The binder covered a largely helical face of a Dabb family protein from Cylindrospermum sp. FACHB-282, together with the adjoining part of its β-strands. This surface mixed aromatic and aliphatic side chains with exposed glutamates. The binder was a nanobody, numbered here sequentially along its chain. All structures were computer models, and every outcome was predicted from them rather than measured.

Target sequence: MPQVQHVVLLSFKEEVTTEQITYLFGLLAELQQLIPGITHFSGGPNSSPEGLNQGYTHGFLMTFVSVEARDVYLPHPEHERVKAELNPCIEAVLVFDFDFKS

Starting nanobody: QVQLQESGGGLVQAGGSLRLSCAASGRINIIAYMGWYRQAPGKERELVATIPLFGKTYYADSVRGRFTIARDNAKNTVYLQMNSLNPEDTAVYYCNARLVDRRYFLLERYWGQGTQVTVSS

Structure prediction before any mutation:
Amino acid sequence: MPQVQHVVLLSFKEEVTTEQITYLFGLLAELQQLIPGITHFSGGPNSSPEGLNQGYTHGFLMTFVSVEARDVYLPHPEHERVKAELNPCIEAVLVFDFDFKS
Amino acid sequence: QVQLQESGGGLVQAGGSLRLSCAASGRINIIAYMGWYRQAPGKERELVATIPLFGKTYYADSVRGRFTIARDNAKNTVYLQMNSLNPEDTAVYYCNARLVDRRYFLLERYWGQGTQVTVSS
Repeated sequence: MPQVQHVVLLSFKEEVTTEQITYLFGLLAELQQLIPGITHFSGGPNSSPEGLNQGYTHGFLMTFVSVEARDVYLPHPEHERVKAELNPCIEAVLVFDFDFKS
Repeated sequence: QVQLQESGGGLVQAGGSLRLSCAASGRINIIAYMGWYRQAPGKERELVATIPLFGKTYYADSVRGRFTIARDNAKNTVYLQMNSLNPEDTAVYYCNARLVDRRYFLLERYWGQGTQVTVSS
């Protein structure tokens, strides 16, 4: 049964502070305890020196135990609650999912 | 390391008021949430109130309208104003904080040692 890597890149509106971004990533990290099937979360600011980030300043990786777990996550009420705080702060977002076997 | 220190508990008559305080000290990054839990003898620890750094406070139904949570971010302190106390509010009250570090966005949870609130009839 393949797992899913859920890769998300973000940039934030100019008025959004580092304190607020850190808070928002805390909300995302907590979803691991609230929604079944999330096996990993990590995130942070871009640390790549290559200049290829195309304006995205932050990112996170969320791993799902299965495609079904990812599909349960997307409309989950706890995920929607986080999005309600996150989305007004976002300038741009890129989402890229892929399946893998460990 | 982060320490949470509660104060303000004690004995009060039914209908009375108390104000609890909890100060966080140590290496503090971002305190995403602060809150209060309580545990009465023979019962499980239950959530009383939380206050996020951004957004809306939460109150358990049993305390809504009687308790008010507030935080002073400059002092890393949370307060719980408890009005119209009744004997069912008797419990050990625990401060809780959820912290997120700025570099790795690691989530950590800390608990205080607890402060006793006793409401006599």

At the outset, the nanobody's CDR1 and CDR2 loops lay against the target helix around E19, T22, Y23 and L27. CDR3 reached from target E30 across to the strand residues G43 to P45 and H58. Each design was made from, and compared with, the best one so far, called the reference. Mutations always refer to the nanobody.

The first design carried A32F in CDR1, where alanine only grazed target Y23. The modelled interface improved, and this became the reference. The new ring lay against target Y23, G26, L27 and E30, while nanobody F54 gained contact with target E19. Glycine leaves a hollow on a helix surface, and phenylalanine probably filled the one at G26.

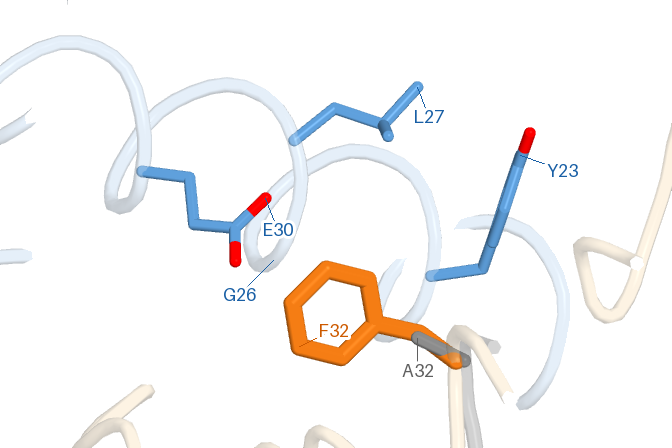
A32F beside target Y23, G26, L27 and E30, with the old side chain gray, the new one orange and target residues blue. Each close-up shows one of several predicted models, with close polar atoms joined by dashes; only those that persist from model to model count as bonds in the text.

F32Y/R103N added a hydroxyl to that ring and replaced a CDR3 arginine that skimmed target G43 to P45. The calculation strongly disfavored the pair. No reliable pose emerged. A hydroxyl may have been hard to bury against the helix, but the two mutations could not be judged separately.

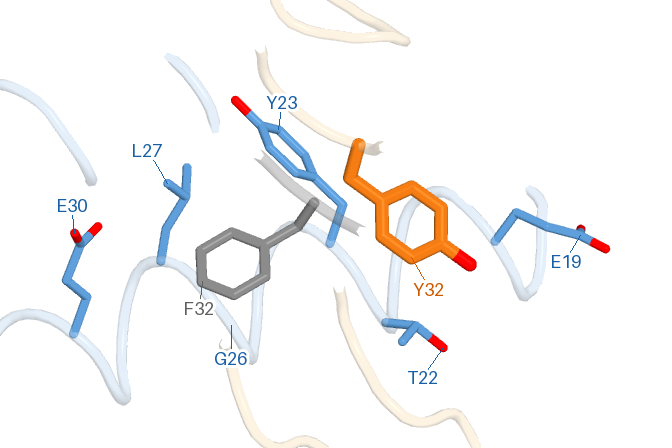
F32Y with target E19, T22, Y23, G26, L27 and E30.

F32D exchanged the same ring, seated between target Y23 and E30, for a short acidic side chain. It was predicted to be very harmful, and the complex could not be placed with confidence. Aspartate presumably sacrificed the nonpolar packing while bringing negative charge near target E30.

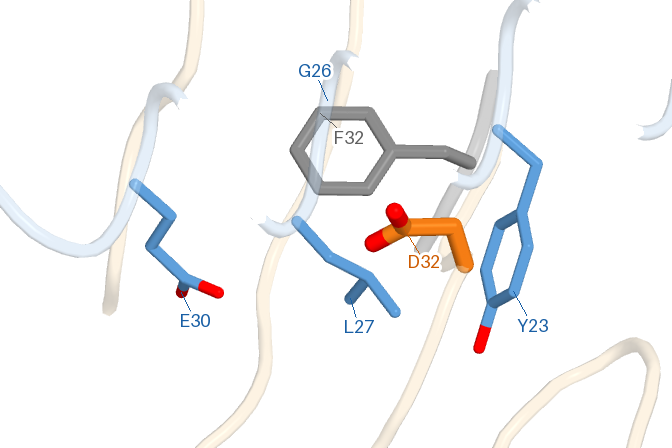
F32D with target Y23, G26, L27 and E30.

In I30R/R102V, the CDR1 isoleucine had rested on target E19 and T22, and the CDR3 arginine had brushed T18, E19 and T22. This design was expected to reduce affinity greatly and gave no dependable pose. Arginine might seem a natural partner for target E19, but losing a compact hydrophobic contact may have mattered more. The valine could also have contributed.

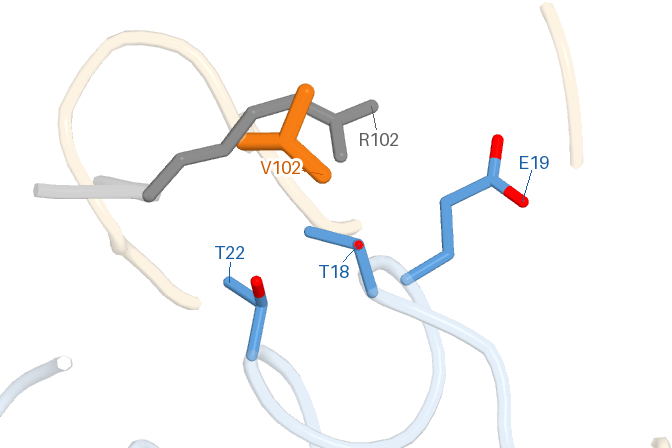
R102V with target T18, E19 and T22.

Next came F54V/D101L. Nanobody F54, in CDR2, lay on target E19, Q20 and Y23 and made a backbone hydrogen bond to Y23, whereas D101 hardly reached target T22. The calculation strongly disfavored the design, leaving its pose uncertain. Valine was plausibly too small to replace the ring, though D101L may have shared the responsibility.

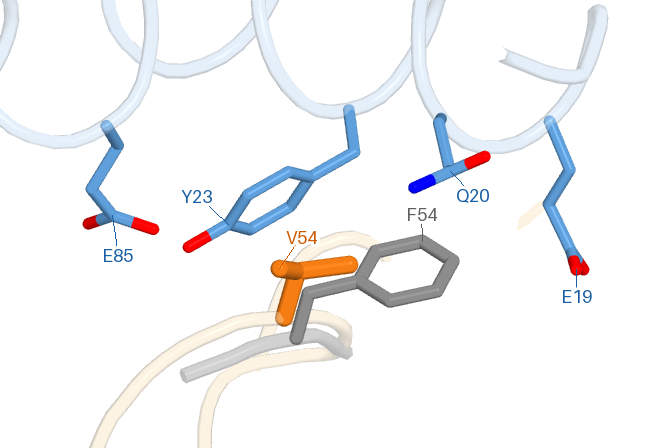
F54V, superimposed on the reference pose, with target E19, Q20, Y23 and E85.

F54Y/F105Y added hydroxyls to the same CDR2 ring and to the CDR3 ring that spanned target T22, F25, G43, G44 and H58. Together they were predicted to be harmless but no help, so the reference stood. Y54 hydrogen-bonded to target E19 and kept its hold on Q20 and Y23, while Y105 touched target P45 in place of H58. Both sites apparently had room for a hydroxyl.

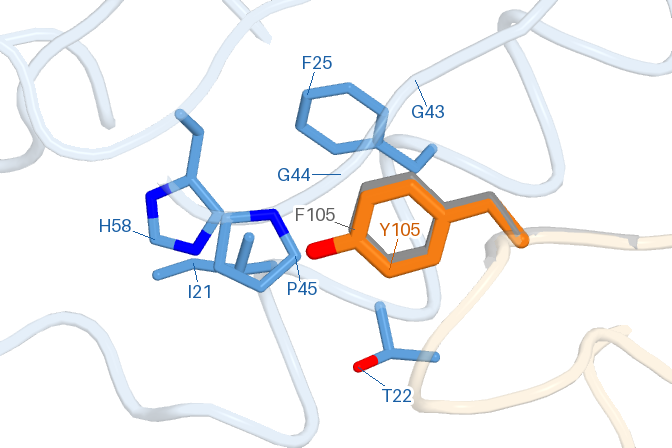
F105Y with target I21, T22, F25, G43, G44, P45 and H58.

F54W/R109Y enlarged the ring on target E19, Q20 and Y23 and replaced a CDR3 arginine that formed a salt bridge with target E30 and a hydrogen bond with Q33. The modelled interface deteriorated. W54 retained the old contacts, and Y109 hydrogen-bonded to both of the arginine's partners. The lost charge pair was a likely cost, although the bulk of tryptophan could not be excluded.

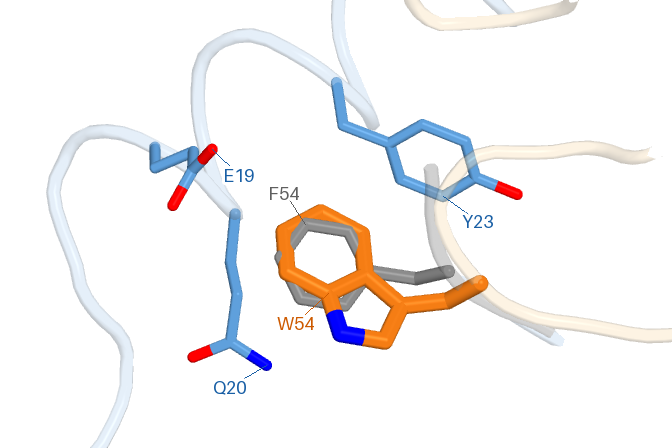
F54W with target E19, Q20 and Y23.

I30N put a polar amide where isoleucine had met target E19 and T22. A large reduction in affinity was expected. Asparagine made no lasting contact with the target, suggesting that this position depended on hydrophobic packing.

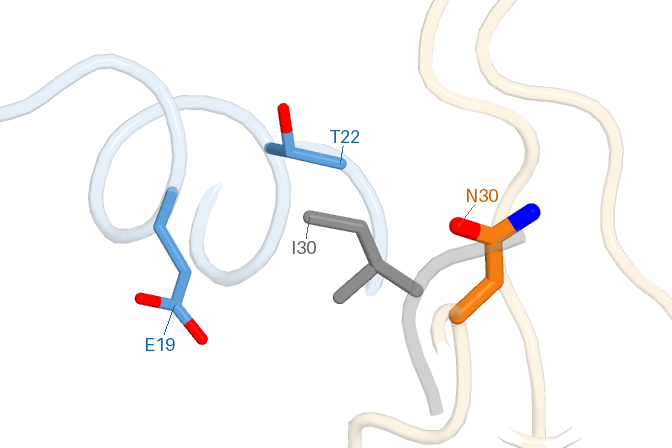
I30N with target E19 and T22.

I30L replaced that isoleucine, on target E19 and T22, with its isomer. The calculation favored it, and it joined A32F in the reference. Leucine kept both neighbors and also reached target Y23, while nanobody R102 settled against target T22. Moving the branch one carbon outward probably gave a closer fit with the same chemistry.

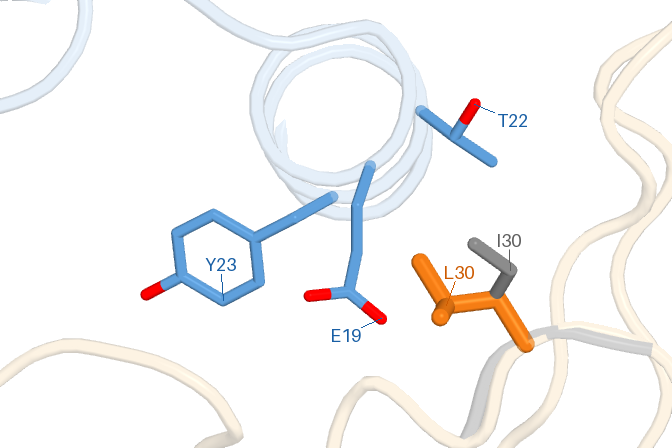
I30L with target E19, T22 and Y23.

L53G removed the CDR2 side chain that leaned on target E19 and Y23. The mutation was predicted to be very harmful, and no convincing pose remained. Glycine probably left a gap beside the target tyrosine and may also have loosened the loop.

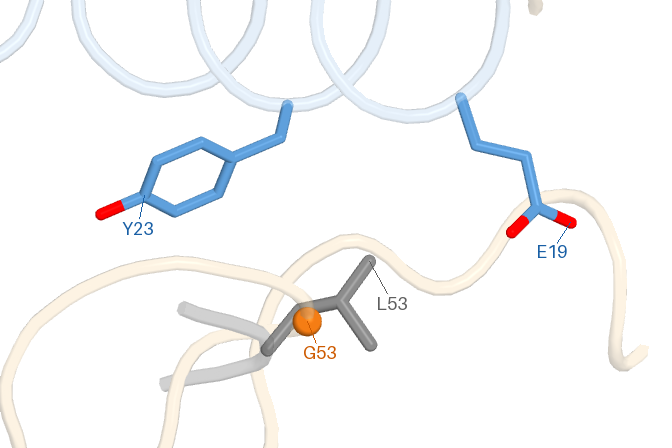
L53G with target E19 and Y23.

R102D reversed the charge of the CDR3 residue now resting on target T22. The modelled interface was essentially no better or worse, and the reference was kept. Aspartate also lay against that threonine, so charge seemed to matter little here, even with target E19 nearby.

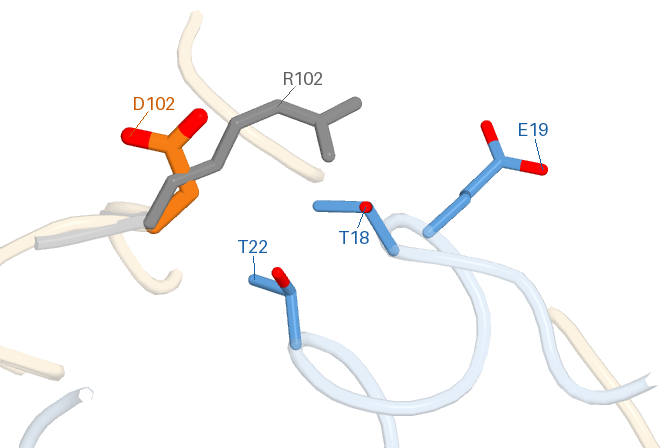
R102D with target T18, E19 and T22.

L107H altered a CDR3 leucine in contact with target A29 and E30. It was strongly disfavored by the calculation, which found no trustworthy pose. The rigid, polar imidazole may have fitted poorly against this stretch of helix.

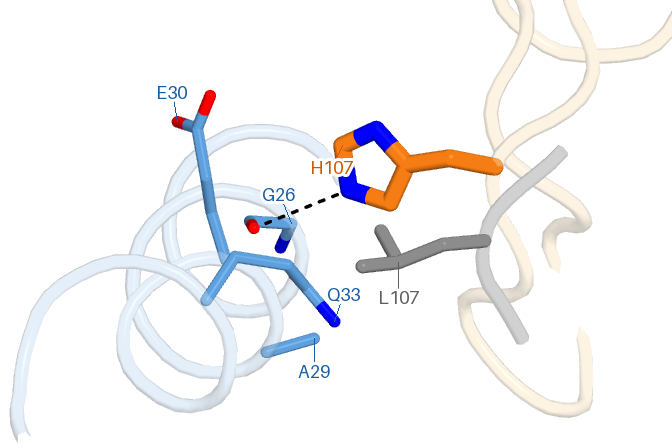
L107H with target G26, A29, E30 and Q33.

L53Y/Y104K replaced the leucine on target E19 and Y23, along with a CDR3 tyrosine in glancing contact with target G43. The pair was expected to reduce affinity sharply, and its pose was unresolved. Tyrosine may have crowded the leucine's site, but an effect of the lysine remained possible.

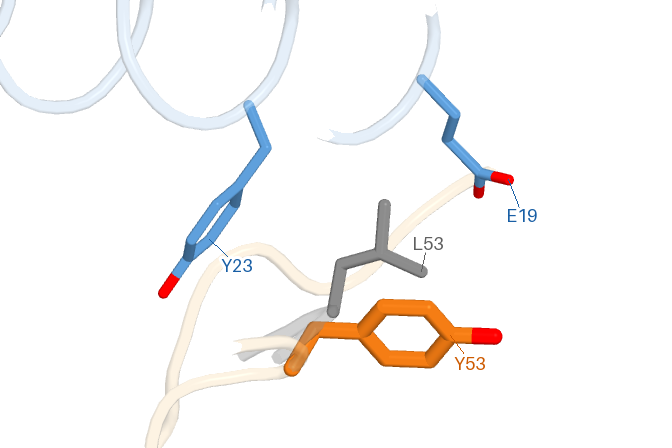
L53Y with target E19 and Y23.

L53R placed a positive charge at that same site beside target E19 and Y23. The modelled interface deteriorated severely. Arginine did form a salt bridge with E19, but it no longer packed against Y23, and nanobody L30 lost its contact with target E19. An exposed ion pair was apparently poor compensation for hydrophobic fit.

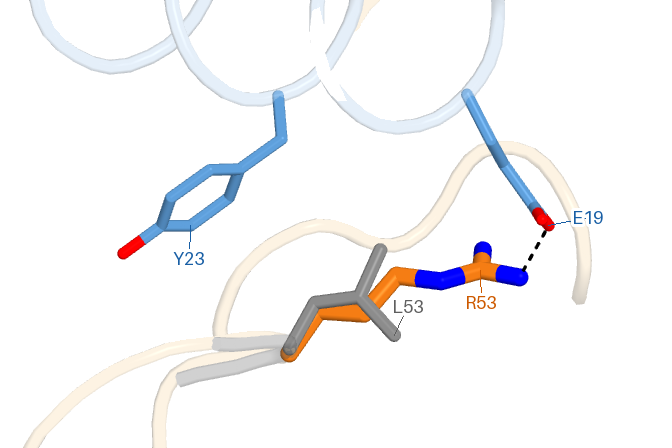
L53R with target E19 and Y23.

Y33M/K56T changed a CDR1 tyrosine that by now only grazed target L27 and a CDR2 lysine with no persistent target contact. The pair was predicted to be helpful, and both mutations entered the reference. Methionine touched target L27 just as lightly, and threonine stayed clear of the target. The contacts did not explain the gain, and neither mutation could be credited alone.

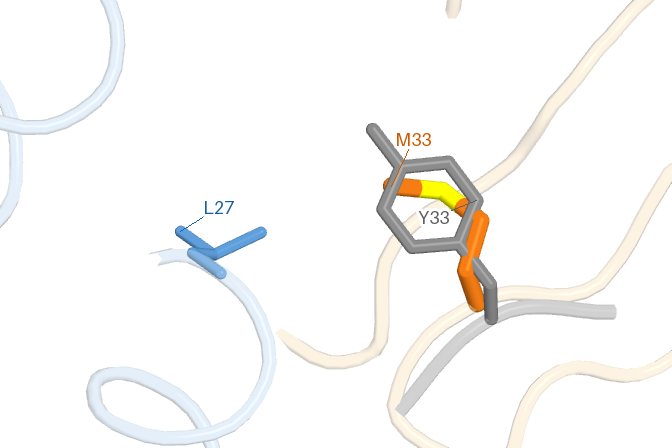
Y33M with target L27.

L107T shortened the side chain then lying on target G26, A29 and E30. It was predicted to be about neutral and was not carried forward. Threonine made only faint contact with target G26 and A29, and nanobody R109 lost its hydrogen bond to target Q33. Set beside histidine, this suggested that the position tolerated lost contact more readily than an ill-fitting ring.

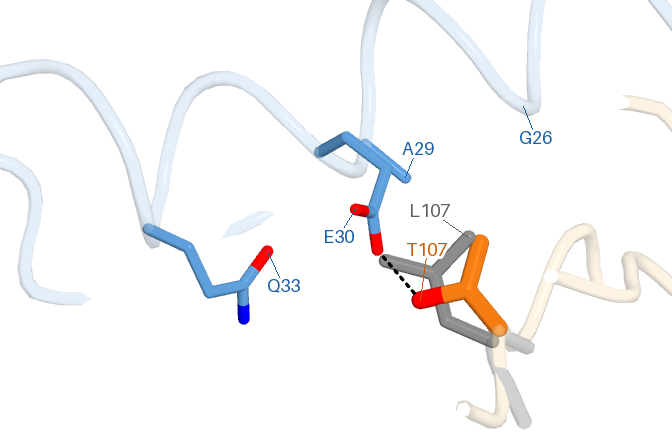
L107T with target G26, A29, E30 and Q33.

M33F restored an aromatic ring where methionine skimmed target L27. The calculation strongly disfavored it and produced no reliable pose. Size alone was an unlikely cause, since tyrosine had occupied this position in earlier references, and the contacts offered no explanation.

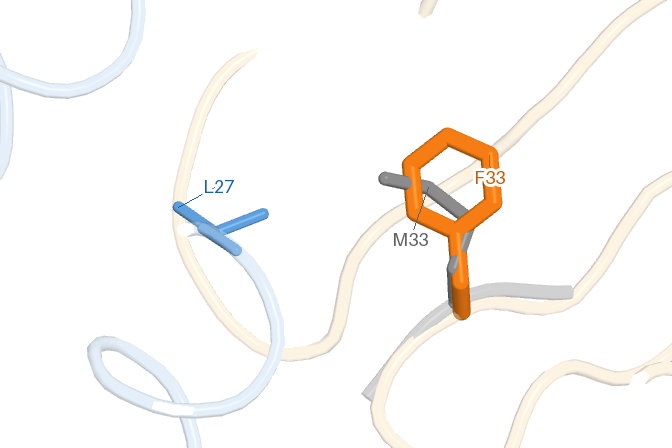
M33F, superimposed on the reference pose, with target L27.

R102P/R103Q replaced neighboring CDR3 arginines, the first resting on target T22 and the second brushing G43 to P45. The design was expected to reduce affinity. Proline still met target T22 and glutamine just reached P45, but nanobody L30 lost its packing on target E19, T22 and Y23. A change in CDR3 shape, perhaps imposed by proline, may have disturbed CDR1.

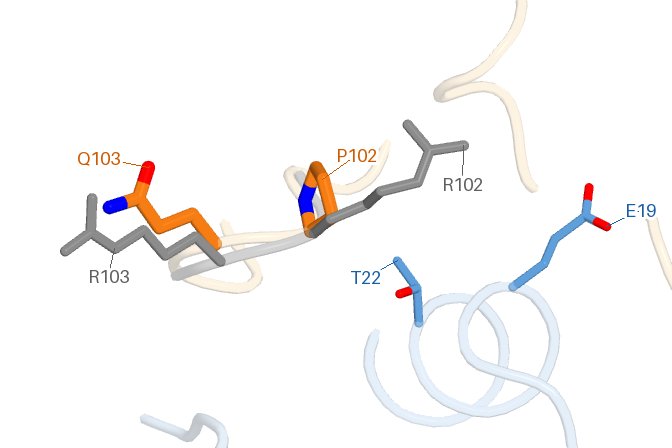
R102P/R103Q with target E19 and T22.

L30A/F32L reduced two CDR1 side chains, the leucine on target E19, T22 and Y23 and the phenylalanine on Y23, G26, L27 and E30. The modelled interface deteriorated greatly. Alanine retained only target T22, although L32 kept the ring's neighbors. Elsewhere, nanobody P52, F54 and R98 lost packing against target Y23, E19 and E30, respectively. The smaller pair probably supported the surrounding interface less well.

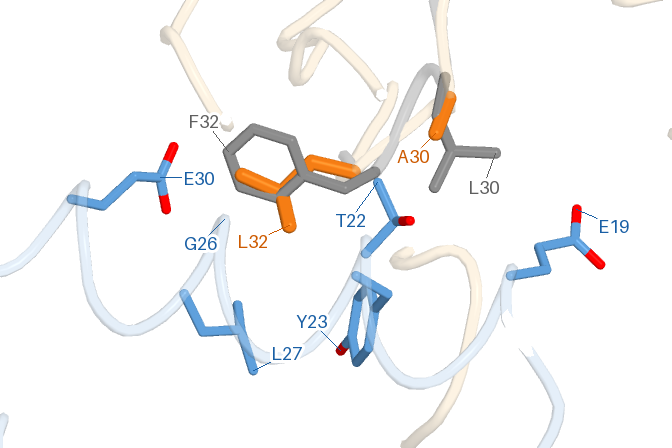
L30A/F32L with target E19, T22, Y23, G26, L27 and E30.

The best design overall was therefore I30L/A32F/Y33M/K56T. The calculation strongly favored it over the starting nanobody, and its interface was predicted with confidence.

Final nanobody: QVQLQESGGGLVQAGGSLRLSCAASGRINLIFMMGWYRQAPGKERELVATIPLFGTTYYADSVRGRFTIARDNAKNTVYLQMNSLNPEDTAVYYCNARLVDRRYFLLERYWGQGTQVTVSS

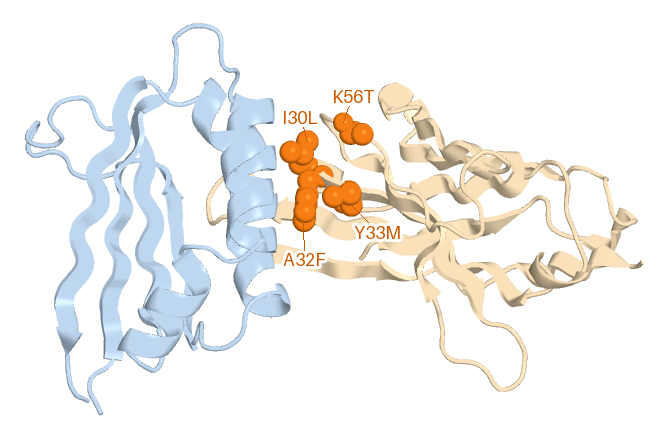
The final complex, with the target pale blue, the nanobody pale orange and side chains that differ from the start shown as orange spheres.

For this target, the predictions favored well-fitted hydrophobic side chains around Y23 of its helix: leucine at nanobody positions 30 and 53, and phenylalanine at 32, over target G26 and L27. Phenylalanines at nanobody 54 and 105 covered target Q20 and Y23 and the patch from F25 to the strands, and a double tyrosine substitution there was tolerated. In the favored model, nanobody R98 and R109 paired with target E30, and V100 lay on target T22 and G26. Methionine at nanobody 33 and threonine at 56 were favored as a pair, while 102 accepted either charge and 107 accepted leucine or threonine.

The predictions argued against polar or charged replacements at nanobody 30, 32 and 53, even when these offered a salt bridge to target E19. They also disfavored glycine at 53, the joint shrinking of 30 and 32, phenylalanine at 33 and histidine at 107.